Interviewer: The target is large ribosomal subunit protein mL53 from Dothideomycetes, or possibly one domain of it: MLTKYITTVTTSFSPFNPRSGKTARTFLAMLPPNARADGMTIDVKLLPRAQMNLPATLGLKFKDGKELKLDLEKLKIREIQNEVDRHSRTLKRKEDLTGN

The starting binder is a nanobody of 121 residues: EVQLVESGGRLVRTGGSLRLSCAASGDPGIIPLMGWFRQAPGKEREVVAEIFISNGVAWHADFVKGRFTISRDNAKNTVYLQMNSLKPEDTAVYYCAALVNSDRALSYEHWGQGTQVTVSS

Predicted structure:
Amino acid sequence: MLTKYITTVTTSFSPFNPRSGKTARTFLAMLPPNARADGMTIDVKLLPRAQMNLPATLGLKFKDGKELKLDLEKLKIREIQNEVDRHSRTLKRKEDLTGN
Amino acid sequence: EVQLVESGGRLVRTGGSLRLSCAASGDPGIIPLMGWFRQAPGKEREVVAEIFISNGVAWHADFVKGRFTISRDNAKNTVYLQMNSLKPEDTAVYYCAALVNSDRALSYEHWGQGTQVTVSS
Repeated sequence: MLTKYITTVTTSFSPFNPRSGKTARTFLAMLPPNARADGMTIDVKLLPRAQMNLPATLGLKFKDGKELKLDLEKLKIREIQNEVDRHSRTLKRKEDLTGN
Repeated sequence: EVQLVESGGRLVRTGGSLRLSCAASGDPGIIPLMGWFRQAPGKEREVVAEIFISNGVAWHADFVKGRFTISRDNAKNTVYLQMNSLKPEDTAVYYCAALVNSDRALSYEHWGQGTQVTVSS
């Protein structure tokens, strides 16, 4: 998964929800170890047990300002990776052509 | 099987600092995720922080943000909770938990016995 062009990761989930929390945590596990040091904002809202059945959310913002709101109830991790890579490759192509 | 042992809980004054440790032992295989939880008398257990062991990405509950920091030492199979600016409301038994990779779900399956933190006014 190409993460260079992601500027913001926003997610909410409950550690007590084994289903929706799985997808959100799996996405977070795929981030590079230096993501925050390289300027990525990672904002995780941990839902309490009383709110464990609220749907998990995942939002991404890219360097060009594009925002993706990904439905973790419908999308599996591979589909999320594909959406990220589709836009990231567009930005990489643009950067390679312009030197920026 | 993995065993988790918390340590470092004690009595501290309001505004004080404390570092909790959670050592993982046994033959855990791969432990991808560890967390700190707490439970005060008469209240439900609540999540404090989580950390991915592989990449060090960590996150904290809003009620401790800026005051508590989860960290790891993979060489020692240990995670830490640095607690600063402690308040009486932080008084609780603190539990370390580990998730062992599951085919179907990511639920915490291993828990320590807990370590008591008491913050006096």

Where do they meet?

Designer: All structures and binding outcomes here are computed predictions, not measurements. Numbering runs sequentially along each chain, without an antibody scheme.

The site combines a helical face of the target, carrying Lys22, Arg25, Leu28 and Ala29, with hydrophobic strand residues Phe13, Val44 and Leu46. The binder's CDR2 loop spans both. Its CDR3 loop meets target Pro18, Lys22 and Arg25, while its framework covers target Pro15 and Phe16.

Interviewer: Call the best design so far the parent. Is N55Y+S107I bad news for binding?

Designer: Yes, very bad news in the prediction. In the parent, binder Asn55 hydrogen-bonds to the backbone of target Leu28, Ala29 and Leu31, while binder Ser107 only grazes target Pro18. The mutant has no reliable pose. A bulky tyrosine probably cannot reproduce those bonds, though either mutation could be responsible.

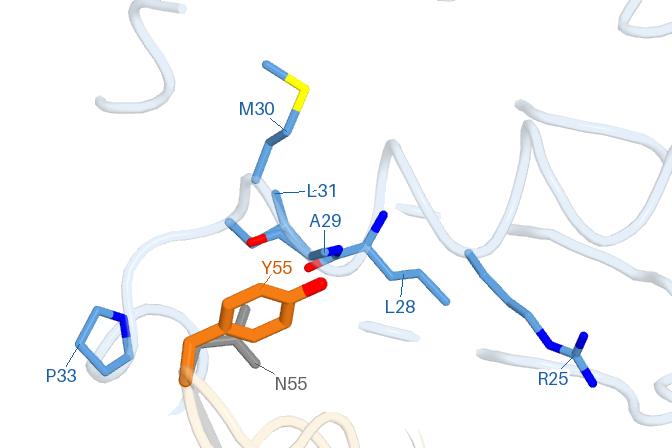
N55Y on the parent's pose near target Leu28, Ala29 and Leu31, with the old side chain gray, the new one orange and target residues blue. Throughout, dashed lines are the polar contacts of just the one model drawn; some don't hold up in repeat predictions, and the text doesn't count them.

Interviewer: Could R104T boost binding?

Designer: No, predicted binding stays about level, so the parent stands. Binder Arg104 in CDR3 only brushes target Lys22, and threonine makes no lasting contact. Binder Ala105 also loses its contact with target Pro18, suggesting that neither interaction contributes much.

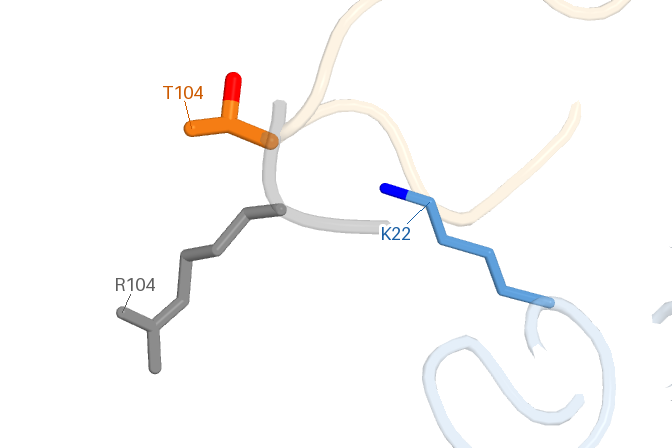
R104T beside target Lys22.

Interviewer: What consequence does L33W+A105V have?

Designer: Modelled binding becomes much weaker. Binder Leu33 in CDR1 rests against target Arg25, and binder Ala105 against target Pro18. Both replacements are larger and may crowd the interface, but the mutant cannot be placed well enough to tell.

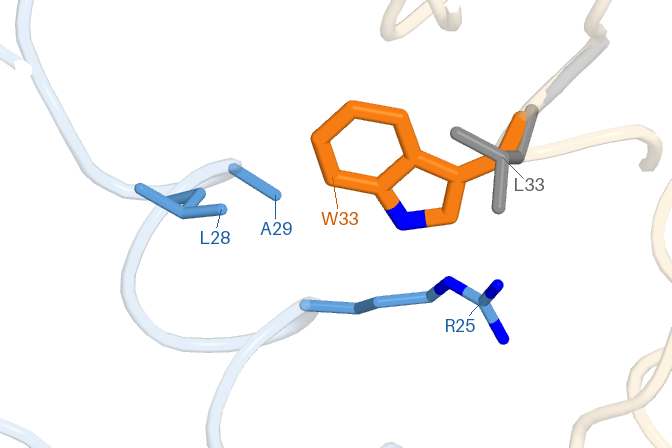
L33W near target Arg25, Leu28 and Ala29.

Interviewer: Assume E50I+F52N is introduced. Is binding predicted to drop?

Designer: Yes, steeply. In CDR2, Glu50 forms a salt bridge with target Arg25, and binder Phe52 lies against target Arg25, Leu28 and Ala29. The mutant gives up both the negative charge and the aromatic ring, which plausibly explains why it finds no convincing placement.

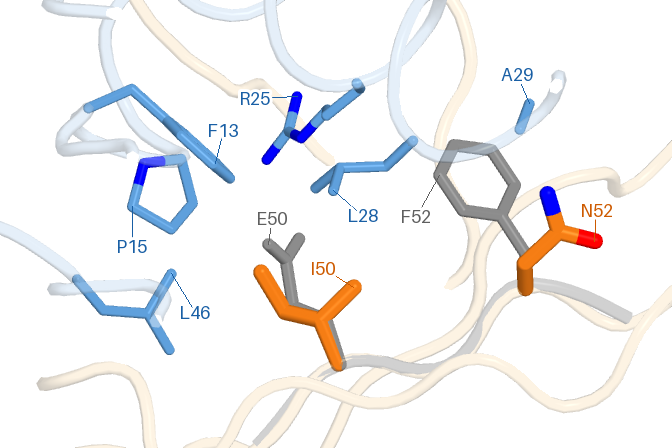
E50I+F52N on the parent's pose near target Pro15, Arg25, Leu28 and Ala29.

Interviewer: What would you anticipate from F52Y alone?

Designer: A decline in predicted binding. Tyrosine adds just a hydroxyl to the ring lying on the target helix, yet the pose becomes uncertain. I infer that this spot offers the hydroxyl too little room or no hydrogen-bond partner.

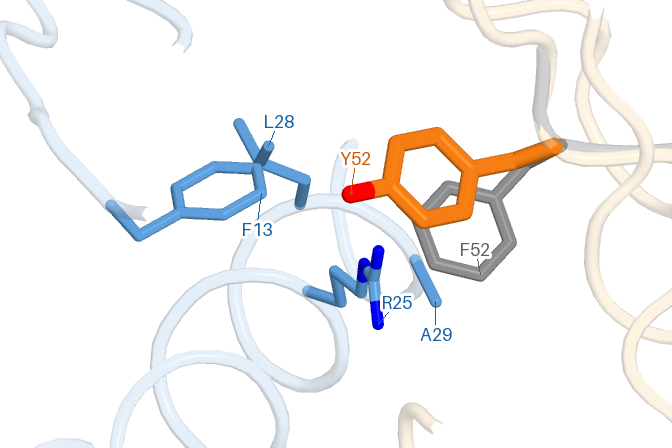
F52Y on the parent's pose near target Arg25, Leu28 and Ala29.

Interviewer: Following S102T+D103P, how does the mutant compare with the parent?

Designer: It is predicted to bind worse. Binder Ser102 skims target Lys22, and the backbone of binder Asp103 hydrogen-bonds to that lysine. The mutant has no dependable pose. Proline restricts backbone shape and may distort CDR3, although its effect is not isolated.

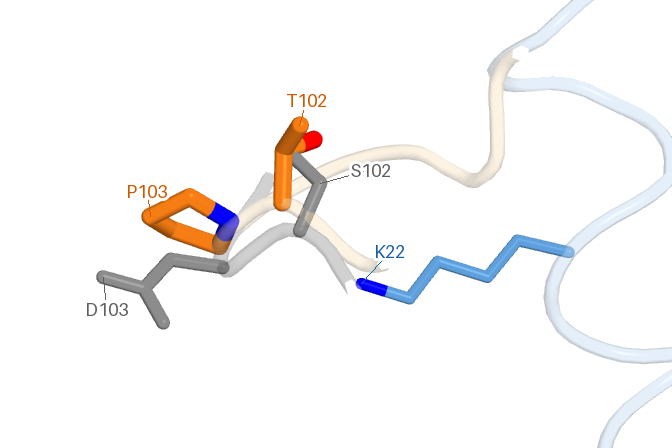
S102T+D103P beside target Lys22.

Interviewer: Is F52Y+R104Q bad news for binding?

Designer: Yes, the predicted loss is large, and no clear pose emerges. It fares worse than F52Y alone, so glutamine may add a cost. The faint contact of binder Arg104 with target Lys22 does not explain that, since threonine is tolerated there.

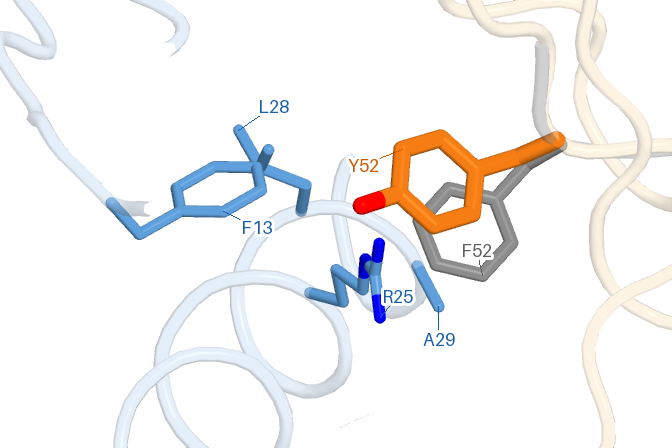
F52Y on the parent's pose near target Phe13, Arg25, Leu28 and Ala29.

Interviewer: Could F52Y+L106D strengthen binding?

Designer: No, it is expected to reduce it. Binder Leu106 nestles against target Lys22 and Arg25, and its backbone hydrogen-bonds to the latter. Aspartate offers them an opposite charge but less nonpolar surface, and no trustworthy pose results. F52Y alone does similar harm, so the effect of L106D is unclear.

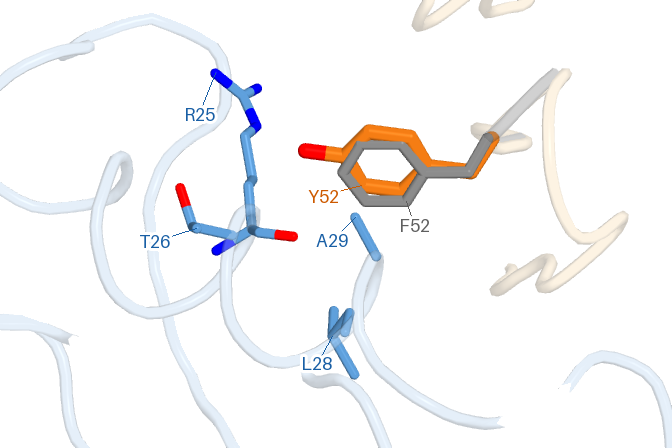
F52Y near target Arg25, Thr26, Leu28 and Ala29.

Interviewer: What does F52G+N55D do to binding?

Designer: Computed binding becomes far weaker, with no settled pose. Glycine removes the ring covering the target helix. Aspartate keeps asparagine's shape but lacks the amide that can donate hydrogen bonds to the target's backbone carbonyls. Either loss could matter.

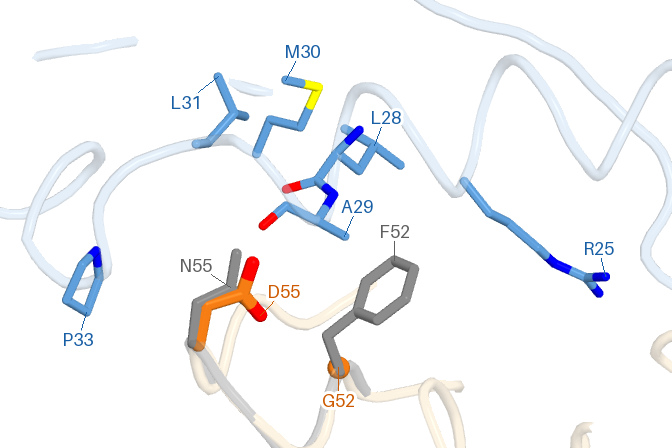
F52G+N55D on the parent's pose near target Arg25, Leu28, Ala29 and Leu31.

Interviewer: Suppose W59Y+S102T is introduced. Is binding predicted to drop?

Designer: No, it is predicted to rise sharply, and this mutant becomes the parent. Tyr59 in CDR2 covers the same patch as tryptophan, target Phe13, Leu28, Val44 and Leu46, while binder Thr102 has no persistent contact. In the framework, Asp62 gains a salt bridge with target Lys45, and binder Lys65 gains a hydrogen bond to the backbone of target Val44. The smaller ring may let the framework settle closer, but neither mutation can take sole credit.

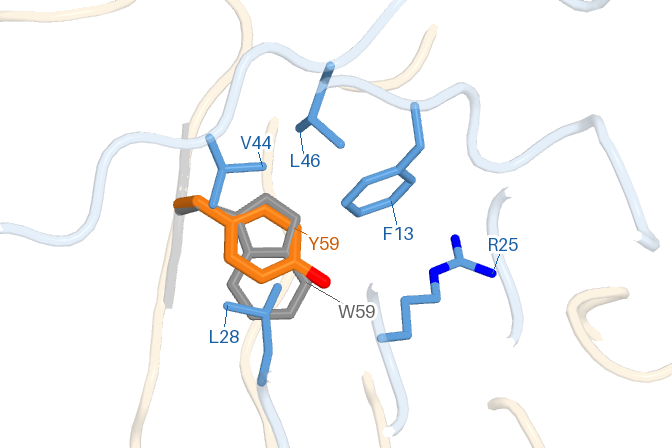
W59Y among target Phe13, Leu28, Val44 and Leu46.

Interviewer: What would you expect from F52Y+Y59F in this parent?

Designer: A large predicted decline, with no credible placement. Phenylalanine at binder position 59 ought to suit the hydrophobic patch, but it arrives with F52Y, already unfavorable against the helix, so it cannot be judged separately.

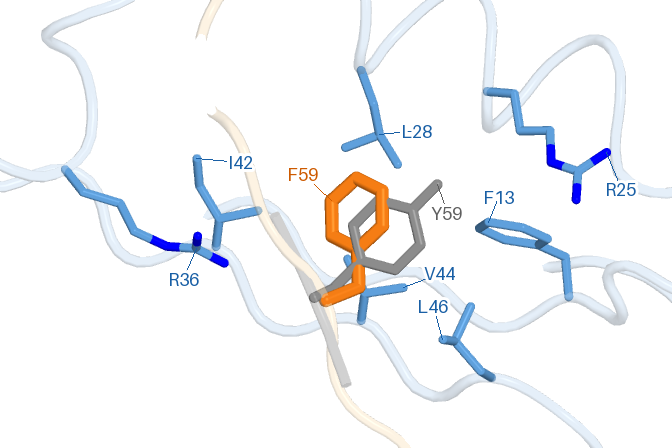
Y59F among target Phe13, Leu28, Val44 and Leu46.

Interviewer: How does Y59R compare with the parent?

Designer: It binds far worse in the prediction. Arginine replaces the ring on target Phe13, Leu28, Val44 and Leu46 with a flexible, charged side chain, and the pose is no longer reliable. Burying a charge on that oily surface is probably costly.

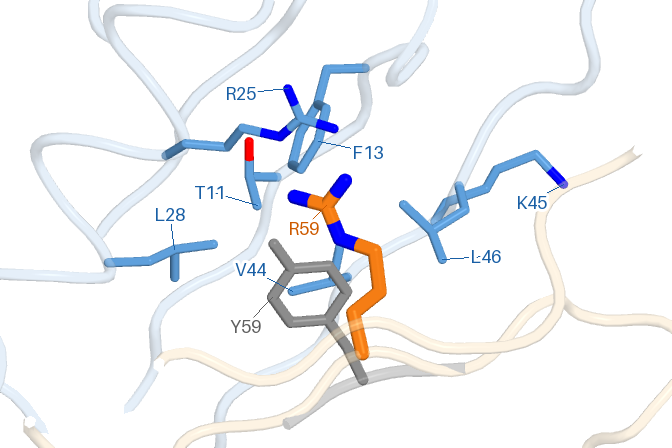
Y59R on the parent's pose near target Phe13, Leu28, Val44 and Leu46.

Interviewer: Is L99I bad news for binding?

Designer: No, the prediction is good news, and the mutation is carried forward. Leu99 in CDR3 has no stable contact, whereas isoleucine just reaches target Arg25. So light a touch hardly explains the gain; branching nearer the backbone may help shape the loop.

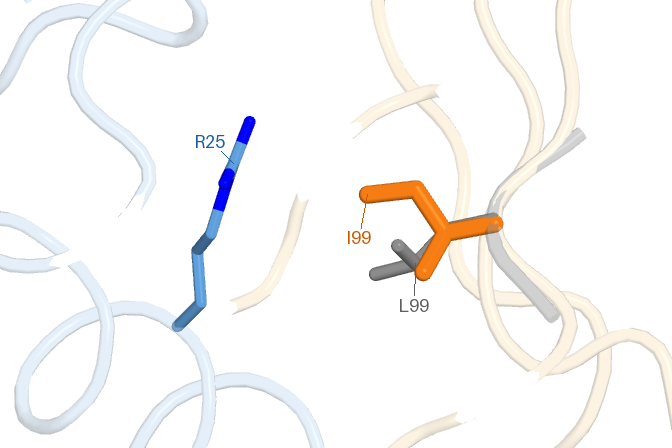
L99I beside target Arg25.

Interviewer: Could L33W+N55I boost binding?

Designer: No, predicted binding falls greatly, and the placement is doubtful. Isoleucine's side chain cannot make the hydrogen bonds of binder Asn55, and tryptophan may crowd target Arg25. Their shares of the loss are unknown.

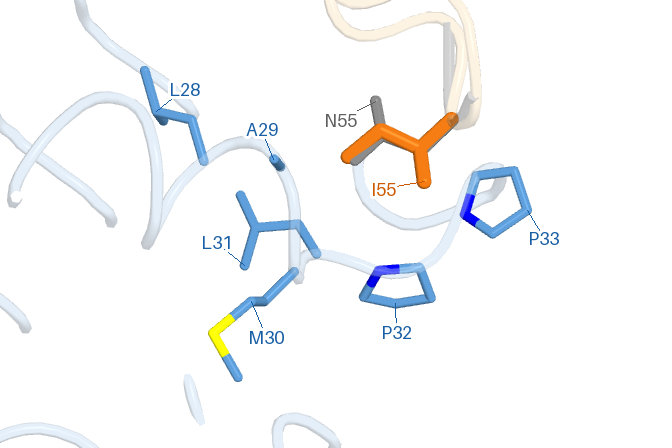
N55I on the parent's pose near target Leu28, Ala29, Leu31 and Pro33.

Interviewer: What is the consequence of F52E+R104L?

Designer: Modelled binding becomes much weaker. Glutamate could in principle pair with target Arg25, but no firm pose appears. Losing the ring against target Leu28 and Ala29 seems a likelier cause than losing the marginal contact of binder Arg104, though the two are not separated.

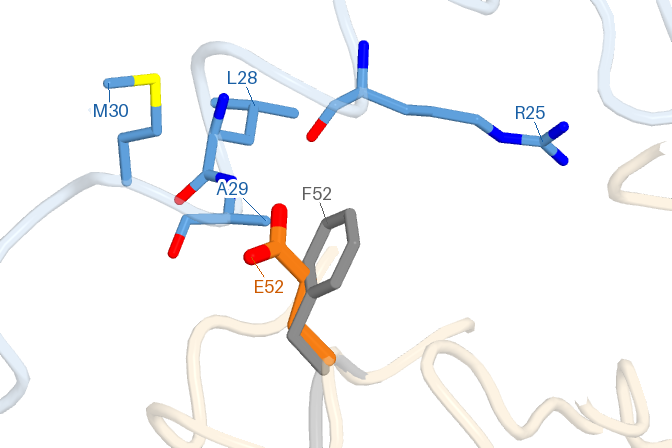
F52E on the parent's pose near target Arg25, Leu28 and Ala29.

Interviewer: With N55D+Y59W, is binding predicted to drop?

Designer: Yes, it is predicted to drop, and the binder adopts a different pose. Its Asp55 forms a salt bridge with target Arg86 but sits near the like charge of target Glu83, while its Trp59 leans on target Arg93. Tryptophan fits the original site in the starting design, so I suspect the aspartate drives the move.

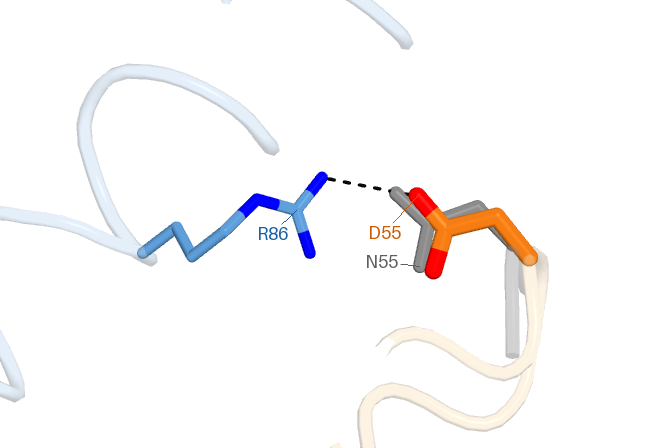
N55D near target Arg86, with the parent laid onto the mutant's pose.

Interviewer: What outcome would you anticipate for F52L+N55D?

Designer: A steep decline in computed binding, without a well-defined pose. Leucine stays hydrophobic but lacks the flat face that binder Phe52 presents to the helix. Aspartate again removes the amide facing the target backbone, so leucine alone cannot be blamed.

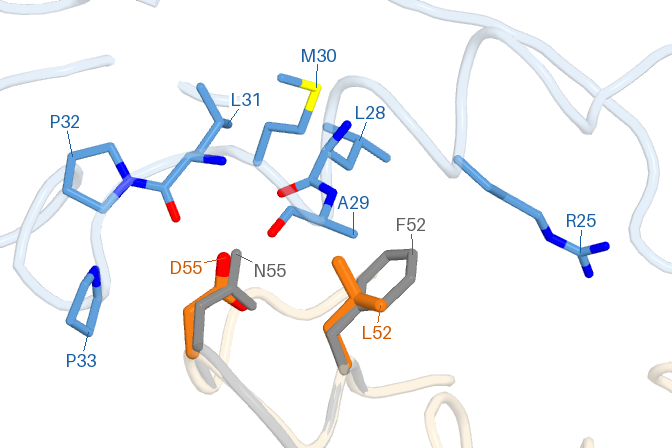
F52L+N55D on the parent's pose near target Arg25, Leu28, Ala29 and Leu31.

Interviewer: Following S54L+Y59L, how does the mutant compare with the parent?

Designer: It is predicted to bind better and becomes the parent. Binder Leu59 still covers target Phe13, Leu28, Val44 and Leu46, so that patch apparently needs no aromatic ring. Binder Ser54 grazes target Ala29, while leucine there has no consistent contact. Binder Leu33, Glu50 and Asn55 lose their packing against target Arg25, Pro15 and Pro33, respectively. These contacts do not explain the gain, which belongs to the pair.

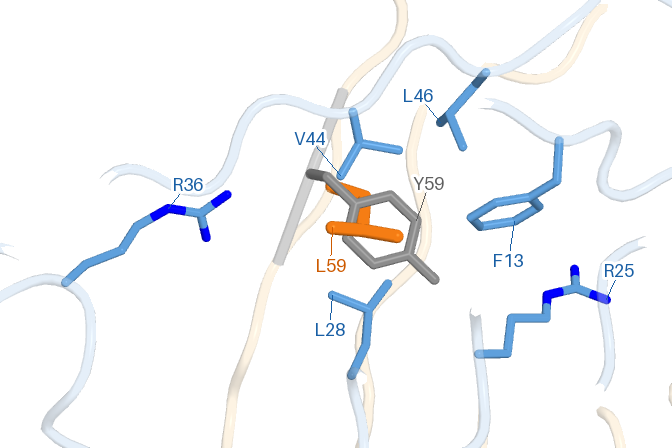
Y59L among target Phe13, Leu28, Val44 and Leu46.

Interviewer: Which design is best overall?

Designer: That one, carrying S54L+W59L+L99I+S102T relative to the start. Its interface is modelled with confidence, and its predicted binding is far better than the starting design's: EVQLVESGGRLVRTGGSLRLSCAASGDPGIIPLMGWFRQAPGKEREVVAEIFILNGVALHADFVKGRFTISRDNAKNTVYLQMNSLKPEDTAVYYCAAIVNTDRALSYEHWGQGTQVTVSS

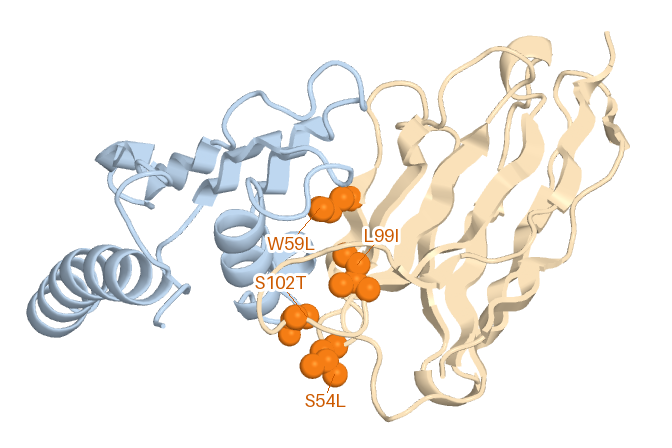
The final complex, with the target pale blue, the binder pale orange and the side chains changed from the start as orange spheres.

Interviewer: So what does this target want from a binder?

Designer: The predictions favor a CDR2 with phenylalanine at 52 against the target helix, asparagine at 55 bonding to the target backbone, and Glu50 paired with target Arg25. At binder position 59 they favor an uncharged, largely hydrophobic side chain, with leucine or tyrosine in the better designs.

Around that core, the favored binder keeps framework Phe37 and Val47 against target Phe16, its Asp62 paired with target Lys45, and its Lys65 bonded to the backbone of target Val44. Its CDR3 has isoleucine at 99, backbone hydrogen bonds from positions 102 to 104 to target Lys22, and Leu106 against target Lys22 and Arg25.

The predictions argue most directly against tyrosine at binder position 52 and arginine at 59. Every other replacement of binder Phe52 or Asn55 also fares poorly, as does tryptophan at 33, though that evidence comes only from paired mutations.